Nanobody side chains at the surface of a molybdopterin synthase sulfur carrier subunit

A methionine just ahead of a glycine-tipped C-terminal tail marks the site considered here. Beside it lie a pair of phenylalanines on β-strands and a loop bearing a tyrosine and a lysine. The target is the sulfur carrier subunit of molybdopterin synthase from unclassified Gammaproteobacteria, and the binder is a 119-residue nanobody. All structures and outcomes are computed, so each change in binding is a prediction and not a measurement.

Target sequence: MAVTVKFFANLRESVGISSTTVEYVPDMKIADVWKAAAKGKERPLGMLTAVNMEYAKDDVVIRDNDEVAFFPMVSGG

Starting nanobody: QVKLQESGGGLVQPGGSLRLSCASSVPISSINVMGWYRQAPGKQRELVAGIFSNGDTDYADSVKGRFTISRDDAKNTVFLQMNSLTTEDTAVYYCNALRLTRDELLYYWGQGTQVTVSS

Here is the predicted structure of the unmutated complex.
């Protein structure tokens, strides 16, 4: 029961990892995925999320074996 | 490579309208997010509007109700309809495309088009 989490662009550096897995729990939301994966870092304003390579709003319910990607709308450089 | 070409910028009086276009060299159906950013002199670049592959849109609070982003997949083009313009909307407007693969996040930018709102 796992969710794959990937961080792109400058998020890799601020969180300190590029990829991890987190335990899946029922009714898991994107905010829960961030909290479980981001090592205590605050979620940046304007951050975007994709679930299984498709844009996802924050109210999307995460399912077992989903791949969740976090990335900024604008590249930091 | 994705190439983006903006058009439709120009000089307009307050209260006027402009329509910006952003033509893509690849099918926009293959692009996860397209959007418009703007940068006024002395300010940070800011998101104006975004349109996602699933059709959802998002807008900056300062433009809600006045600007509309849309897409035409057959023309490989994203549009920004800008109504009720004020001098605060004066900026260079940039088209942006964001393509996510399993391993890479790729950002593409146009060269920008100037919008000037002045009496």
């Amino acid at each position: 029961m796992a969710v794959t989490v990937k961080f792109f662009a400058n998020l890799r550096e601020s969180v300190g990892i590029s990829s991890t897995t987190v335990e899946y729990v029922p009714d898991m939301k994107i905010a829960d995925v961030w909290k479980a994966a981001a090592k205590g870092k605050e979620r940046p304003l304007g951050m975007l999320t994709a679930v299984n390579m498709e844009y996802a709003k924050d109210d999307v319910v995460i399912r077992d074996n989903d791949e969740v990607a976090f990335f900024p709308m604008v590249s930091g450089g | 490579q994705v190439k983006l070409q903006e058009s439709g910028g120009g000089l307009v009086q307050p209260g006027g309208s402009l329509r910006l276009s952003c033509a893509s060299s690849v099918p926009i159906s293959s692009i996860n997010v397209m959007g418009w950013y703007r940068q006024a002199p002395g300010k940070q670049r800011e998101l104006v509007a975004g349109i996602f592959s699933n059709g959802d849109t998002d807008y900056a609070d300062s433009v809600k109700g006045r600007f509309t982003i849309s897409r035409d997949d057959a023309k490989n083009t994203v549009f920004l309809q800008m109504n009720s313009l004020t001098t605060e909307d004066t900026a260079v407007y940039y088209c942006n495309a964001l393509r996510l693969t399993r391993d890479e996040l790729l950002y593409y930018w146009g060269q920008g088009t100037q919008v000037t709102v002045s009496s």

Residues are numbered sequentially along each chain, not by an antibody scheme. In the starting model, the nanobody's Val33, Leu47, Leu98 and Tyr107 gather around that methionine, the target's Met73. CDR3 covers the target's Phe8 and Phe71, while CDR2 faces its Tyr55 and Lys57. Every swap is made in the nanobody, and each round starts from and is compared with the incumbent, the best design so far.

Round 1. Phenylalanine 52 to methionine in CDR2 is paired with tyrosine 107 to threonine in CDR3. Phe52 rests on the target's Tyr55, while Tyr107 lies along its Met73, Val74 and Ser75 and hydrogen-bonds to the backbone of its Pro72. The pair is expected to help, and the variant becomes the incumbent. Met52 still meets Tyr55, Thr107 touches only Val74, and the nanobody's Arg102 loses a salt bridge to the target's Glu67. The thinner contacts do not explain the gain, and this round cannot assign it to either swap.

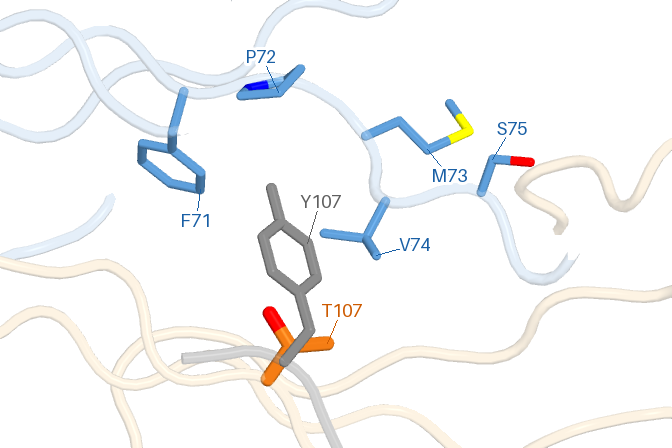
Tyrosine 107 to threonine, with the old side chain in gray, the new one in orange and the target's Phe71, Pro72, Met73, Val74 and Ser75 in blue. Throughout, dashed lines are the polar contacts of just the one model drawn; the description keeps to bonds found in a majority of the models.

Round 2. The swap is leucine 100 to tryptophan, at a CDR3 position that sits against the target's Phe8, Met53 and Phe71. It is expected to hurt badly and is discarded. The nanobody can no longer be placed reliably on the target. The patch is hydrophobic, but a rigid double ring is probably too large for the space that leucine fills.

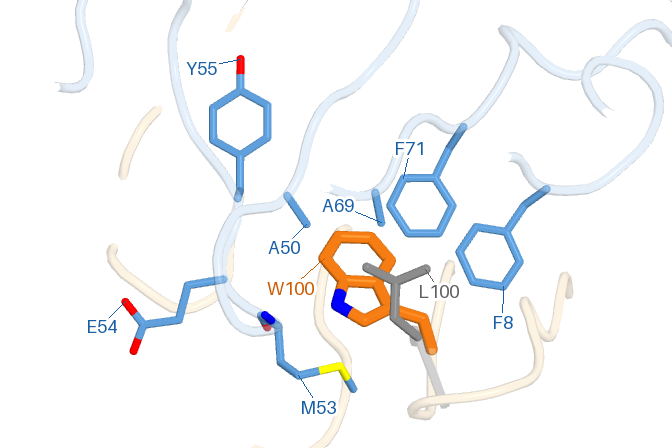
Leucine 100 to tryptophan, shown with target residues including Phe8, Met53 and Phe71.

Round 3. Asparagine 54 to arginine in CDR2 comes with threonine 107 to arginine. Asn54 only grazes the target's Tyr55, and Thr107 leans on its Val74. Together they are expected to hurt severely, so the incumbent stays. No dependable binding geometry emerges. Arg54 would bring positive charge near the target's Lys57, and Arg107 would put a long charged chain beside a nonpolar stretch of the tail; either could be responsible.

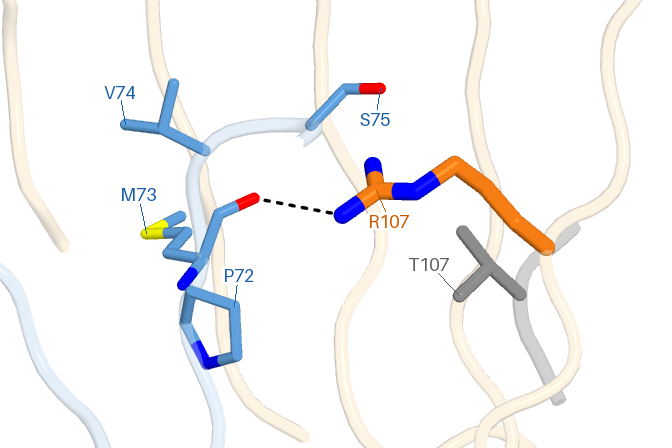
Threonine 107 to arginine, beside the target's Pro72, Met73, Val74 and Ser75.

Round 4. This round combines aspartate 56 to leucine in CDR2 with arginine 102 to tyrosine in CDR3. Asp56 lies against the target's Lys57, and the backbone of Arg102 hydrogen-bonds to its Lys6. The combination is expected to hurt and is set aside. Its placement on the target is uncertain. Removing an acid next to Lys57 is a plausible cost, though the effect of Tyr102 cannot be separated from it.

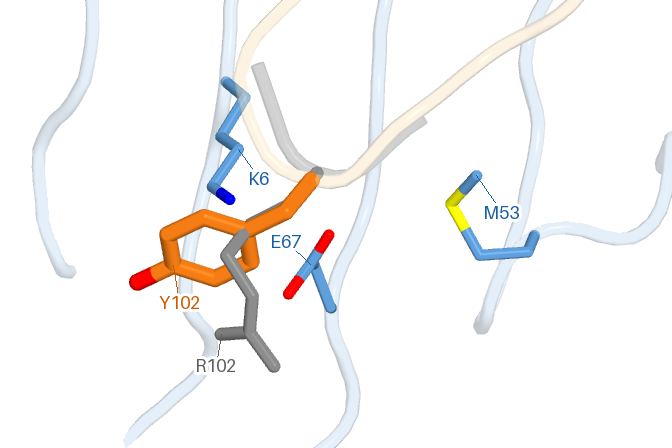
Arginine 102 to tyrosine, with the target's Lys6, Met53 and Glu67.

Round 5. Leucine 100 to methionine changes the side chain that meets the target's Phe8, Met53 and Phe71. The swap is expected to hurt, and leucine is retained. Met100 keeps those partners and also reaches the target's Ala50 and Ala69, while the nanobody's framework Arg45 leaves the target's Gly76. Wider contact therefore need not mean better predicted binding. A flexible, unbranched chain may fit less snugly than leucine, or cost more to hold still.

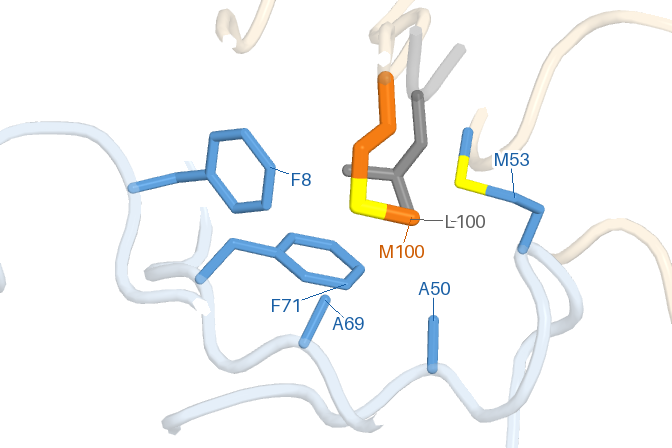
Leucine 100 to methionine, among the target's Phe8, Ala50, Met53, Ala69 and Phe71.

Round 6. Asparagine 54 to aspartate alters a residue in glancing contact with the target's Tyr55. This is expected to help, giving a new incumbent. Asp54 settles against Tyr55 and forms a salt bridge with the target's Lys57. Nearby, the nanobody's Asp56 gains a hydrogen bond to Tyr55 and its Met52 reaches the target's Leu48, although Arg45 again leaves Gly76. Asparagine and aspartate are nearly the same shape, so the gain probably comes from placing negative charge next to the lysine.

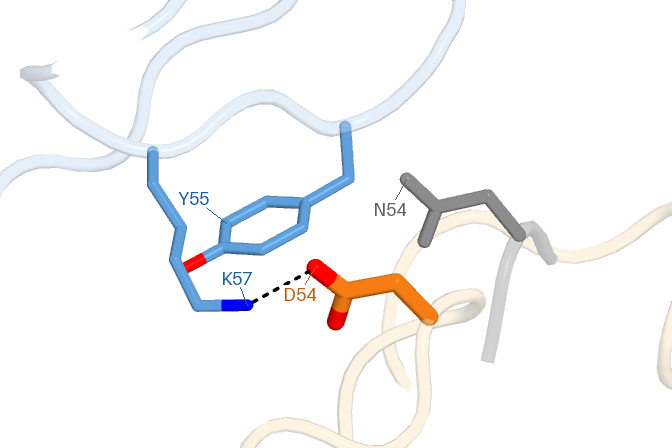
Asparagine 54 to aspartate, facing the target's Tyr55 and Lys57.

Round 7. Aspartate 56 to glutamate lengthens an acid that hydrogen-bonds to the target's Tyr55 and lies against both that ring and Lys57. The longer side chain is expected to hurt and is not adopted. Glu56 makes a salt bridge with Lys57 but loses Tyr55, and the nanobody's Met52 slips off the target's Leu48. Charge alone seems insufficient here, since the extra methylene probably carries the carboxylate past the tyrosine.

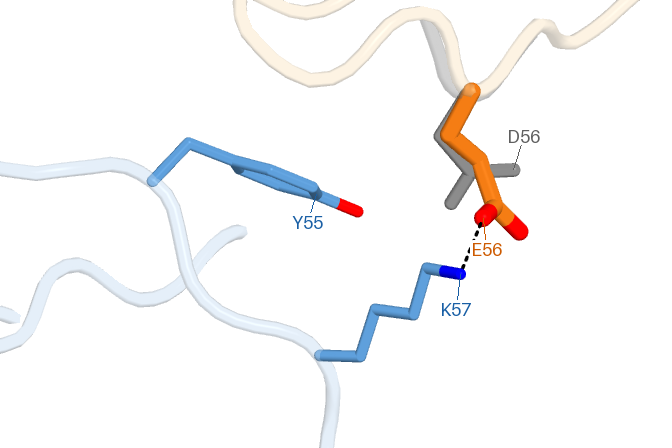
Aspartate 56 to glutamate, with the target's Tyr55 and Lys57.

Round 8. The swap is leucine 100 to tyrosine; in the model of the current incumbent, the leucine's steady partner is the target's Phe8. Tyrosine is expected to hurt greatly, and the incumbent stands. The prediction settles on no trustworthy complex. As with tryptophan, a large flat ring may not fit, and the hydroxyl could be hard to satisfy in nonpolar surroundings.

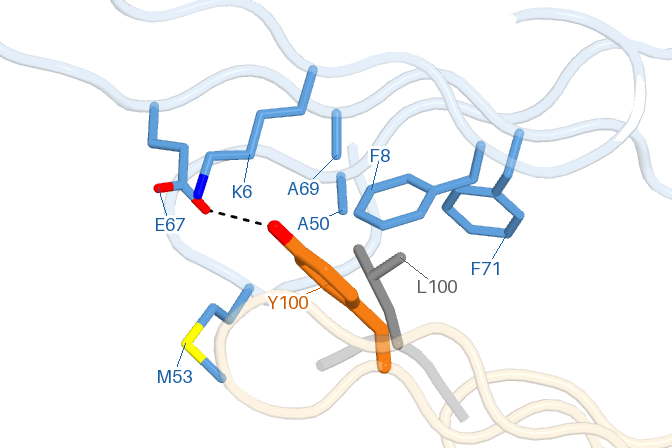
Leucine 100 to tyrosine, near target residues including Phe8, Met53, Ala69 and Phe71.

Round 9. Leucine 100 to arginine replaces the same contact with the target's Phe8. This swap is expected to hurt heavily and is dropped. No credible docked arrangement is found. Arginine is longer than leucine, and its charged tip would probably have to give up water to enter a patch that offers little in return.

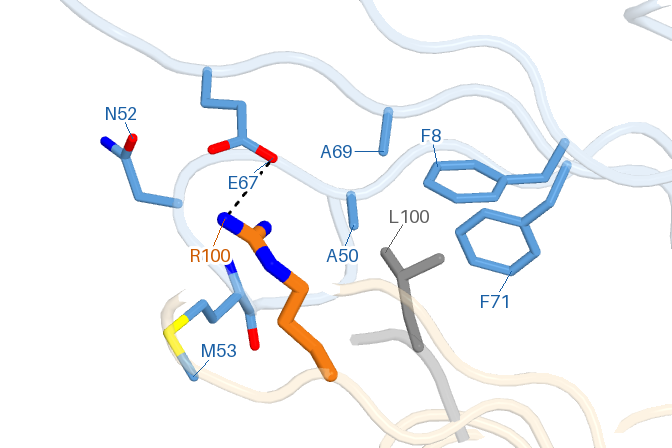
Leucine 100 to arginine, with target residues including Phe8, Met53, Glu67 and Phe71.

Round 10. CDR2 receives both glycine 50 to asparagine and aspartate 58 to isoleucine. Gly50 only brushes the target's Met73, and Asp58 has no consistent partner. The swaps are expected to help, and both pass into the incumbent. Ile58 now presses on Met73, while Asn50 remains marginal. The nanobody's framework Gln44 picks up the target's Gly77, its Val33 leaves Met73, and its Met52 leaves Leu48. A new hydrophobic contact with the methionine is an attractive explanation, but neither swap is tested alone.

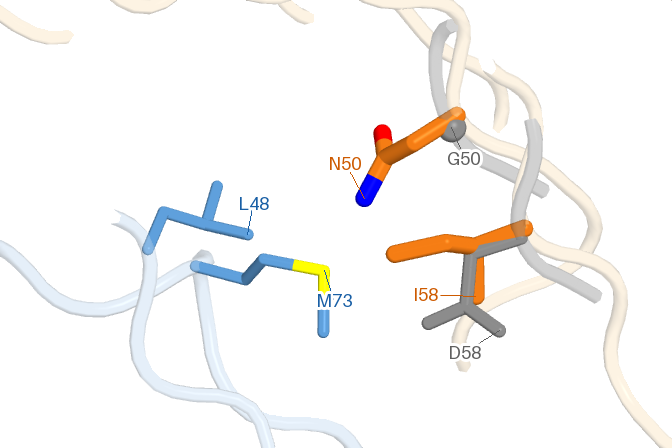
Aspartate 58 to isoleucine and glycine 50 to asparagine, near the target's Leu48 and Met73.

Round 11. Serine 53 to leucine in CDR2 accompanies isoleucine 58 to serine. The nanobody's Ser53 skims the target's Tyr55, and Ile58 covers its Met73. The pair is expected to hurt a great deal, and neither swap is kept. The position of the nanobody becomes unreliable. A small polar serine would probably leave Met73 less covered, but the bulkier Leu53 might equally disturb the loop.

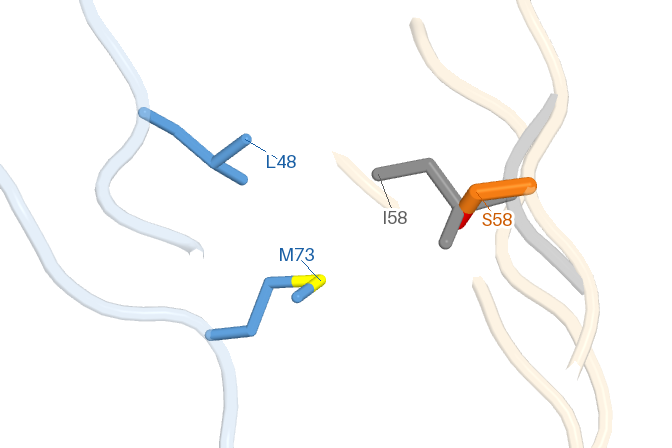
Isoleucine 58 to serine, with the variant superimposed on the earlier design's pose beside the target's Leu48 and Met73.

Round 12. Aspartate 54 to asparagine is combined with leucine 98 to isoleucine in CDR3. Asp54 touches the target's Tyr55 and pairs with its Lys57, while Leu98 rests on its Val74. These swaps are expected to hurt sharply, leaving the incumbent in place. Asn54 stays on Tyr55 without the salt bridge, and the nanobody's Asp56 loses its hydrogen bond to that tyrosine. Ile98 adds the target's Phe71 to Val74, and Met52 regains the target's Leu48. The losses mirror the gains of round 6, which points to the missing charge, although Ile98 may contribute.

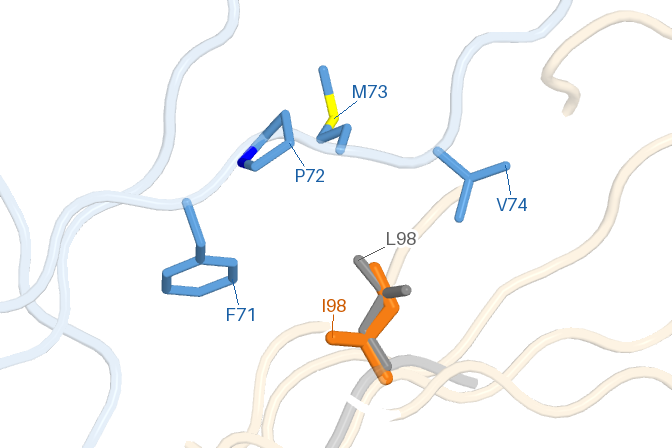
Leucine 98 to isoleucine, with the target's Phe71, Pro72, Met73 and Val74.

Round 13. Methionine 52 to phenylalanine restores the starting residue at a position in contact with the target's Tyr55. The reversal is expected to hurt substantially, so methionine remains. Phe52 touches both Tyr55 and the target's Leu48, but the nanobody's Asp56 loses its hydrogen bond and packing with Tyr55, and its Ile58 comes off Met73. The rigid ring appears to displace its neighbors. This supports a role for Met52 in round 1, though the surrounding loop has changed since then.

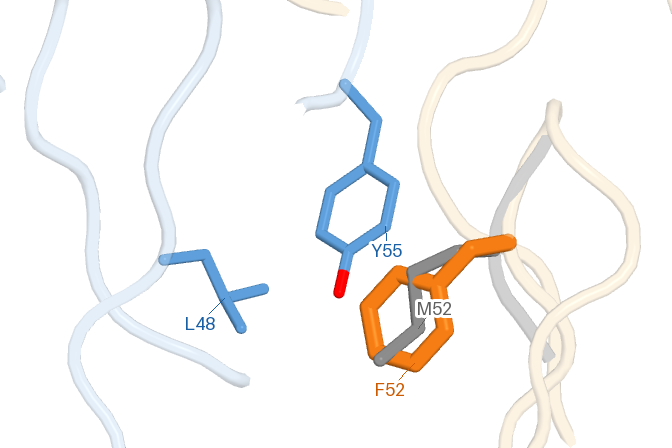
Methionine 52 to phenylalanine, beside the target's Leu48 and Tyr55.

Round 14. The swap is aspartate 56 to tyrosine. In the incumbent, the aspartate lies against the target's Tyr55 and Lys57, hydrogen-bonding to the first and forming a salt bridge with the second. The change is expected to hurt and goes no further. Tyr56 keeps only a packing contact with Lys57, while the nanobody's Met52 picks up the target's Leu48. Together with the glutamate result, this suggests that the position needs both the charge and the short reach of aspartate.

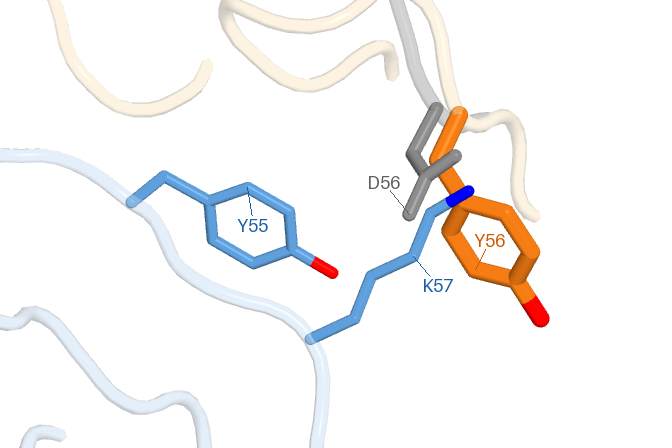
Aspartate 56 to tyrosine, next to the target's Tyr55 and Lys57.

Round 15. Methionine 52 to valine shortens the side chain that lies on the target's Tyr55. Valine is expected to hurt considerably, and the incumbent is unchanged. Val52 still touches Tyr55, but the nanobody's Asp54 loses its salt bridge to Lys57, and its Val33 and Gln44 part from the target's Phe71 and Gly77. Such scattered losses suggest a shift in how the whole nanobody sits. Methionine may supply a reach that valine lacks and a flexibility that phenylalanine lacks.

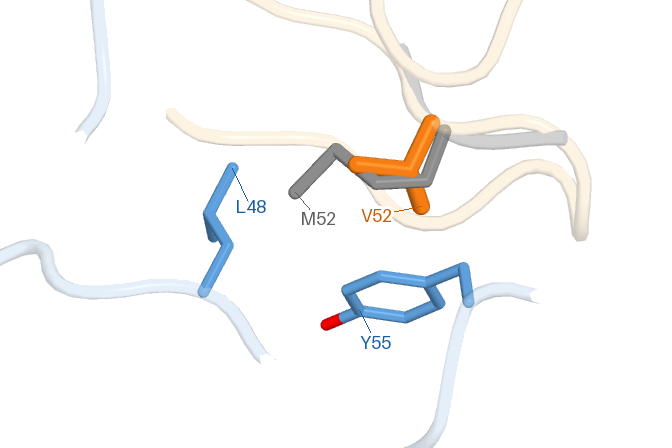
Methionine 52 to valine, with the target's Leu48 and Tyr55.

Round 16. Leucine 100 to valine trims a residue now seated on the target's Phe8 and Phe71. It is expected to hurt markedly and is not carried forward. The complex cannot be modelled with confidence. Valine is probably too short to fill the space, so smaller, larger, more flexible and charged replacements all compare poorly with leucine.

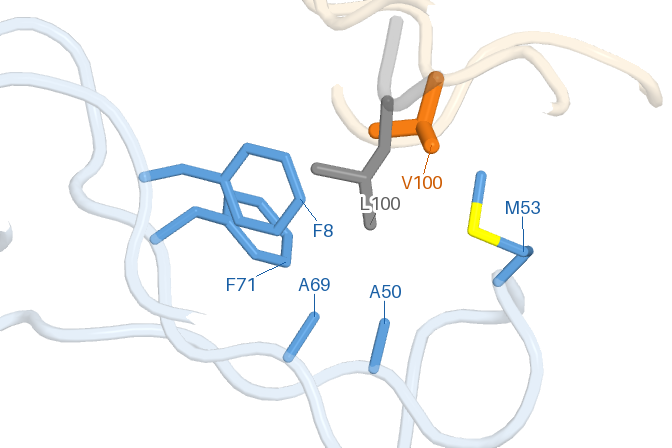
Leucine 100 to valine, with the variant overlaid on the earlier design's pose among the target's Phe8, Ala50, Met53, Ala69 and Phe71.

Round 17. Aspartate 54 to glycine is made alongside leucine 105 to glutamate in CDR3. Asp54 engages the target's Tyr55 and Lys57, and Leu105 covers its Phe8, Phe71 and Pro72. The double swap is expected to hurt severely and is abandoned. No reliable binding mode remains. Glycine cannot make the salt bridge, and glutamate would set a charge against aromatic rings, so either or both may account for the loss.

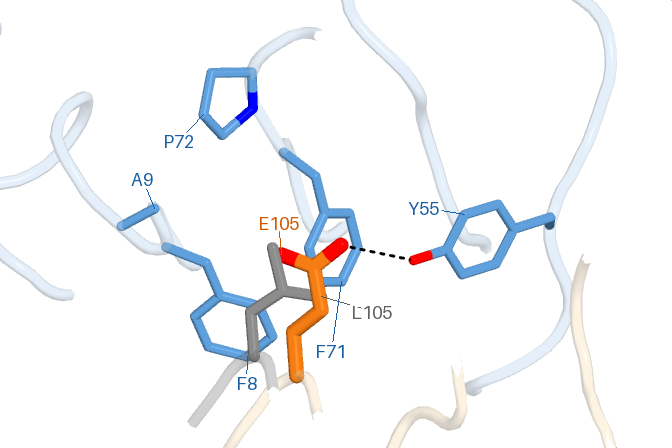
Leucine 105 to glutamate, near target residues including Phe8, Phe71 and Pro72.

Round 18. Aspartate 103 to glutamate changes a CDR3 residue whose backbone hydrogen-bonds to Arg12, on a helix of the target. The swap is expected to make little difference, and the incumbent keeps its aspartate. Glu103 forms the same hydrogen bond. A backbone contact should be fairly indifferent to side-chain length, and the negative charge is preserved.

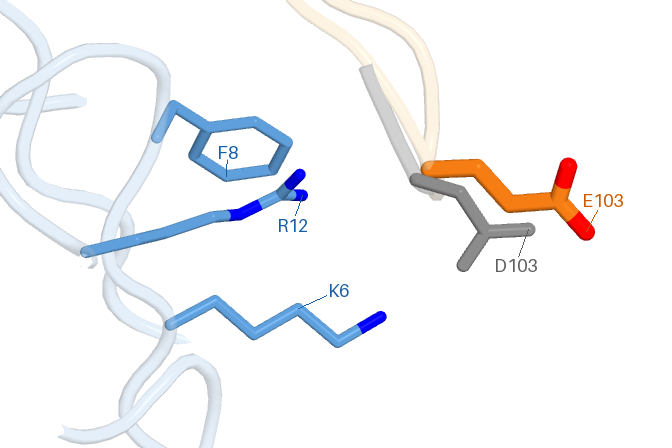
Aspartate 103 to glutamate, with the target's Lys6, Phe8 and Arg12.

Round 19. Asparagine 96 to glutamate joins aspartate 103 to arginine, both in CDR3. Asn96 lies at the fringe of the target's Val74, and Asp103 holds the backbone hydrogen bond to its Arg12. The pair is expected to hurt badly and is not taken up. Glu96 remains peripheral, while Arg103 loses the hydrogen bond and merely grazes the target's Phe8 and Arg12. The nanobody's Arg102 regains its salt bridge to Glu67, but its Gln44, Asp54 and Ile58 lose their links to the target's Gly77, Lys57 and Met73, respectively. Repulsion between Arg103 and Arg12 is plausible, as is a penalty for placing Glu96 near the nonpolar valine.

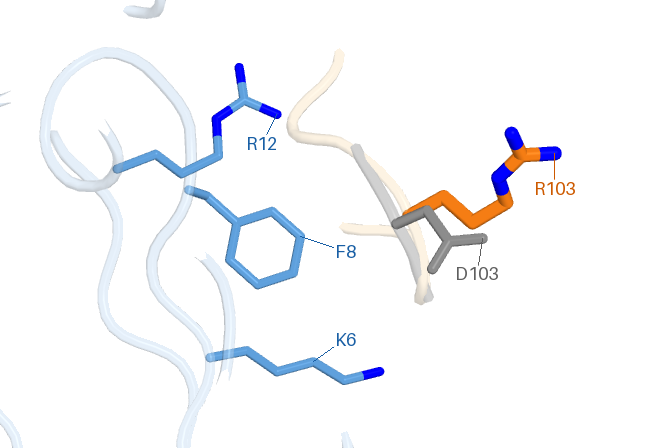
Aspartate 103 to arginine, facing the target's Lys6, Phe8 and Arg12.

The best design overall is the incumbent from round 10, which differs from the start in carrying Asn50, Met52, Asp54, Ile58 and Thr107. Its interface is modelled with confidence, and its predicted binding is far better than that of the starting nanobody.

Final nanobody: QVKLQESGGGLVQPGGSLRLSCASSVPISSINVMGWYRQAPGKQRELVANIMSDGDTIYADSVKGRFTISRDDAKNTVFLQMNSLTTEDTAVYYCNALRLTRDELLTYWGQGTQVTVSS

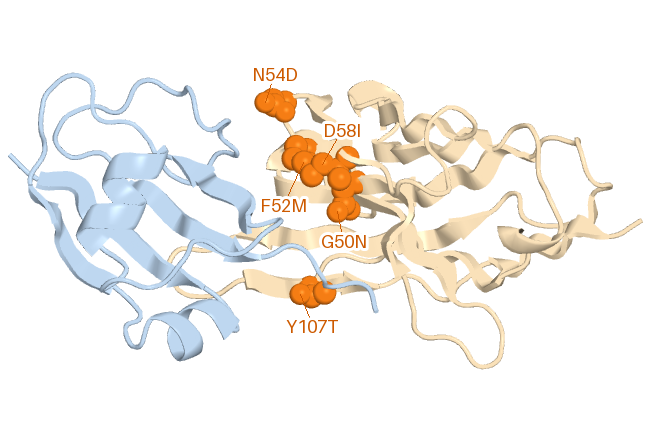
The whole final complex, with the target in pale blue, the nanobody in pale orange and the side chains that differ from the start as orange spheres.

The predictions favor well-fitted aliphatic side chains over the target's Phe8 and Phe71. The nanobody supplies these with Leu100 and Leu105, supported by Val33. Leucine is preferred at position 100 to every alternative tried, whereas the evidence at 105 comes only from a paired swap. Along the target's tail, Ile58 covers Met73, and Tyr37, Leu98 and Trp109 surround Val74. Asn50 and Thr107 arrive only in paired swaps and make no steady contact in the final model, so their individual value is unknown.

At the target's Tyr55 and Lys57, the predictions favor a flexible methionine at nanobody position 52 and short acids at 54 and 56. Hydrogen bonds involving backbone atoms complete the interface, linking the nanobody's Asn32, Tyr37, Arg102 and Asp103 to the target's Met53, Val74, Lys6 and Arg12, respectively. Either acid serves at position 103.

The predictions argue against changing the size or charge of position 100, placing phenylalanine or valine at 52, and lengthening or neutralizing the acid at 56. They also disfavor giving up the acid at 54 and, on the weaker evidence of paired swaps, adding arginine near the target's Lys57 or Arg12. Added contacts are a poor guide by themselves, since Met100 and Phe52 each touch more of the target and still lower predicted binding.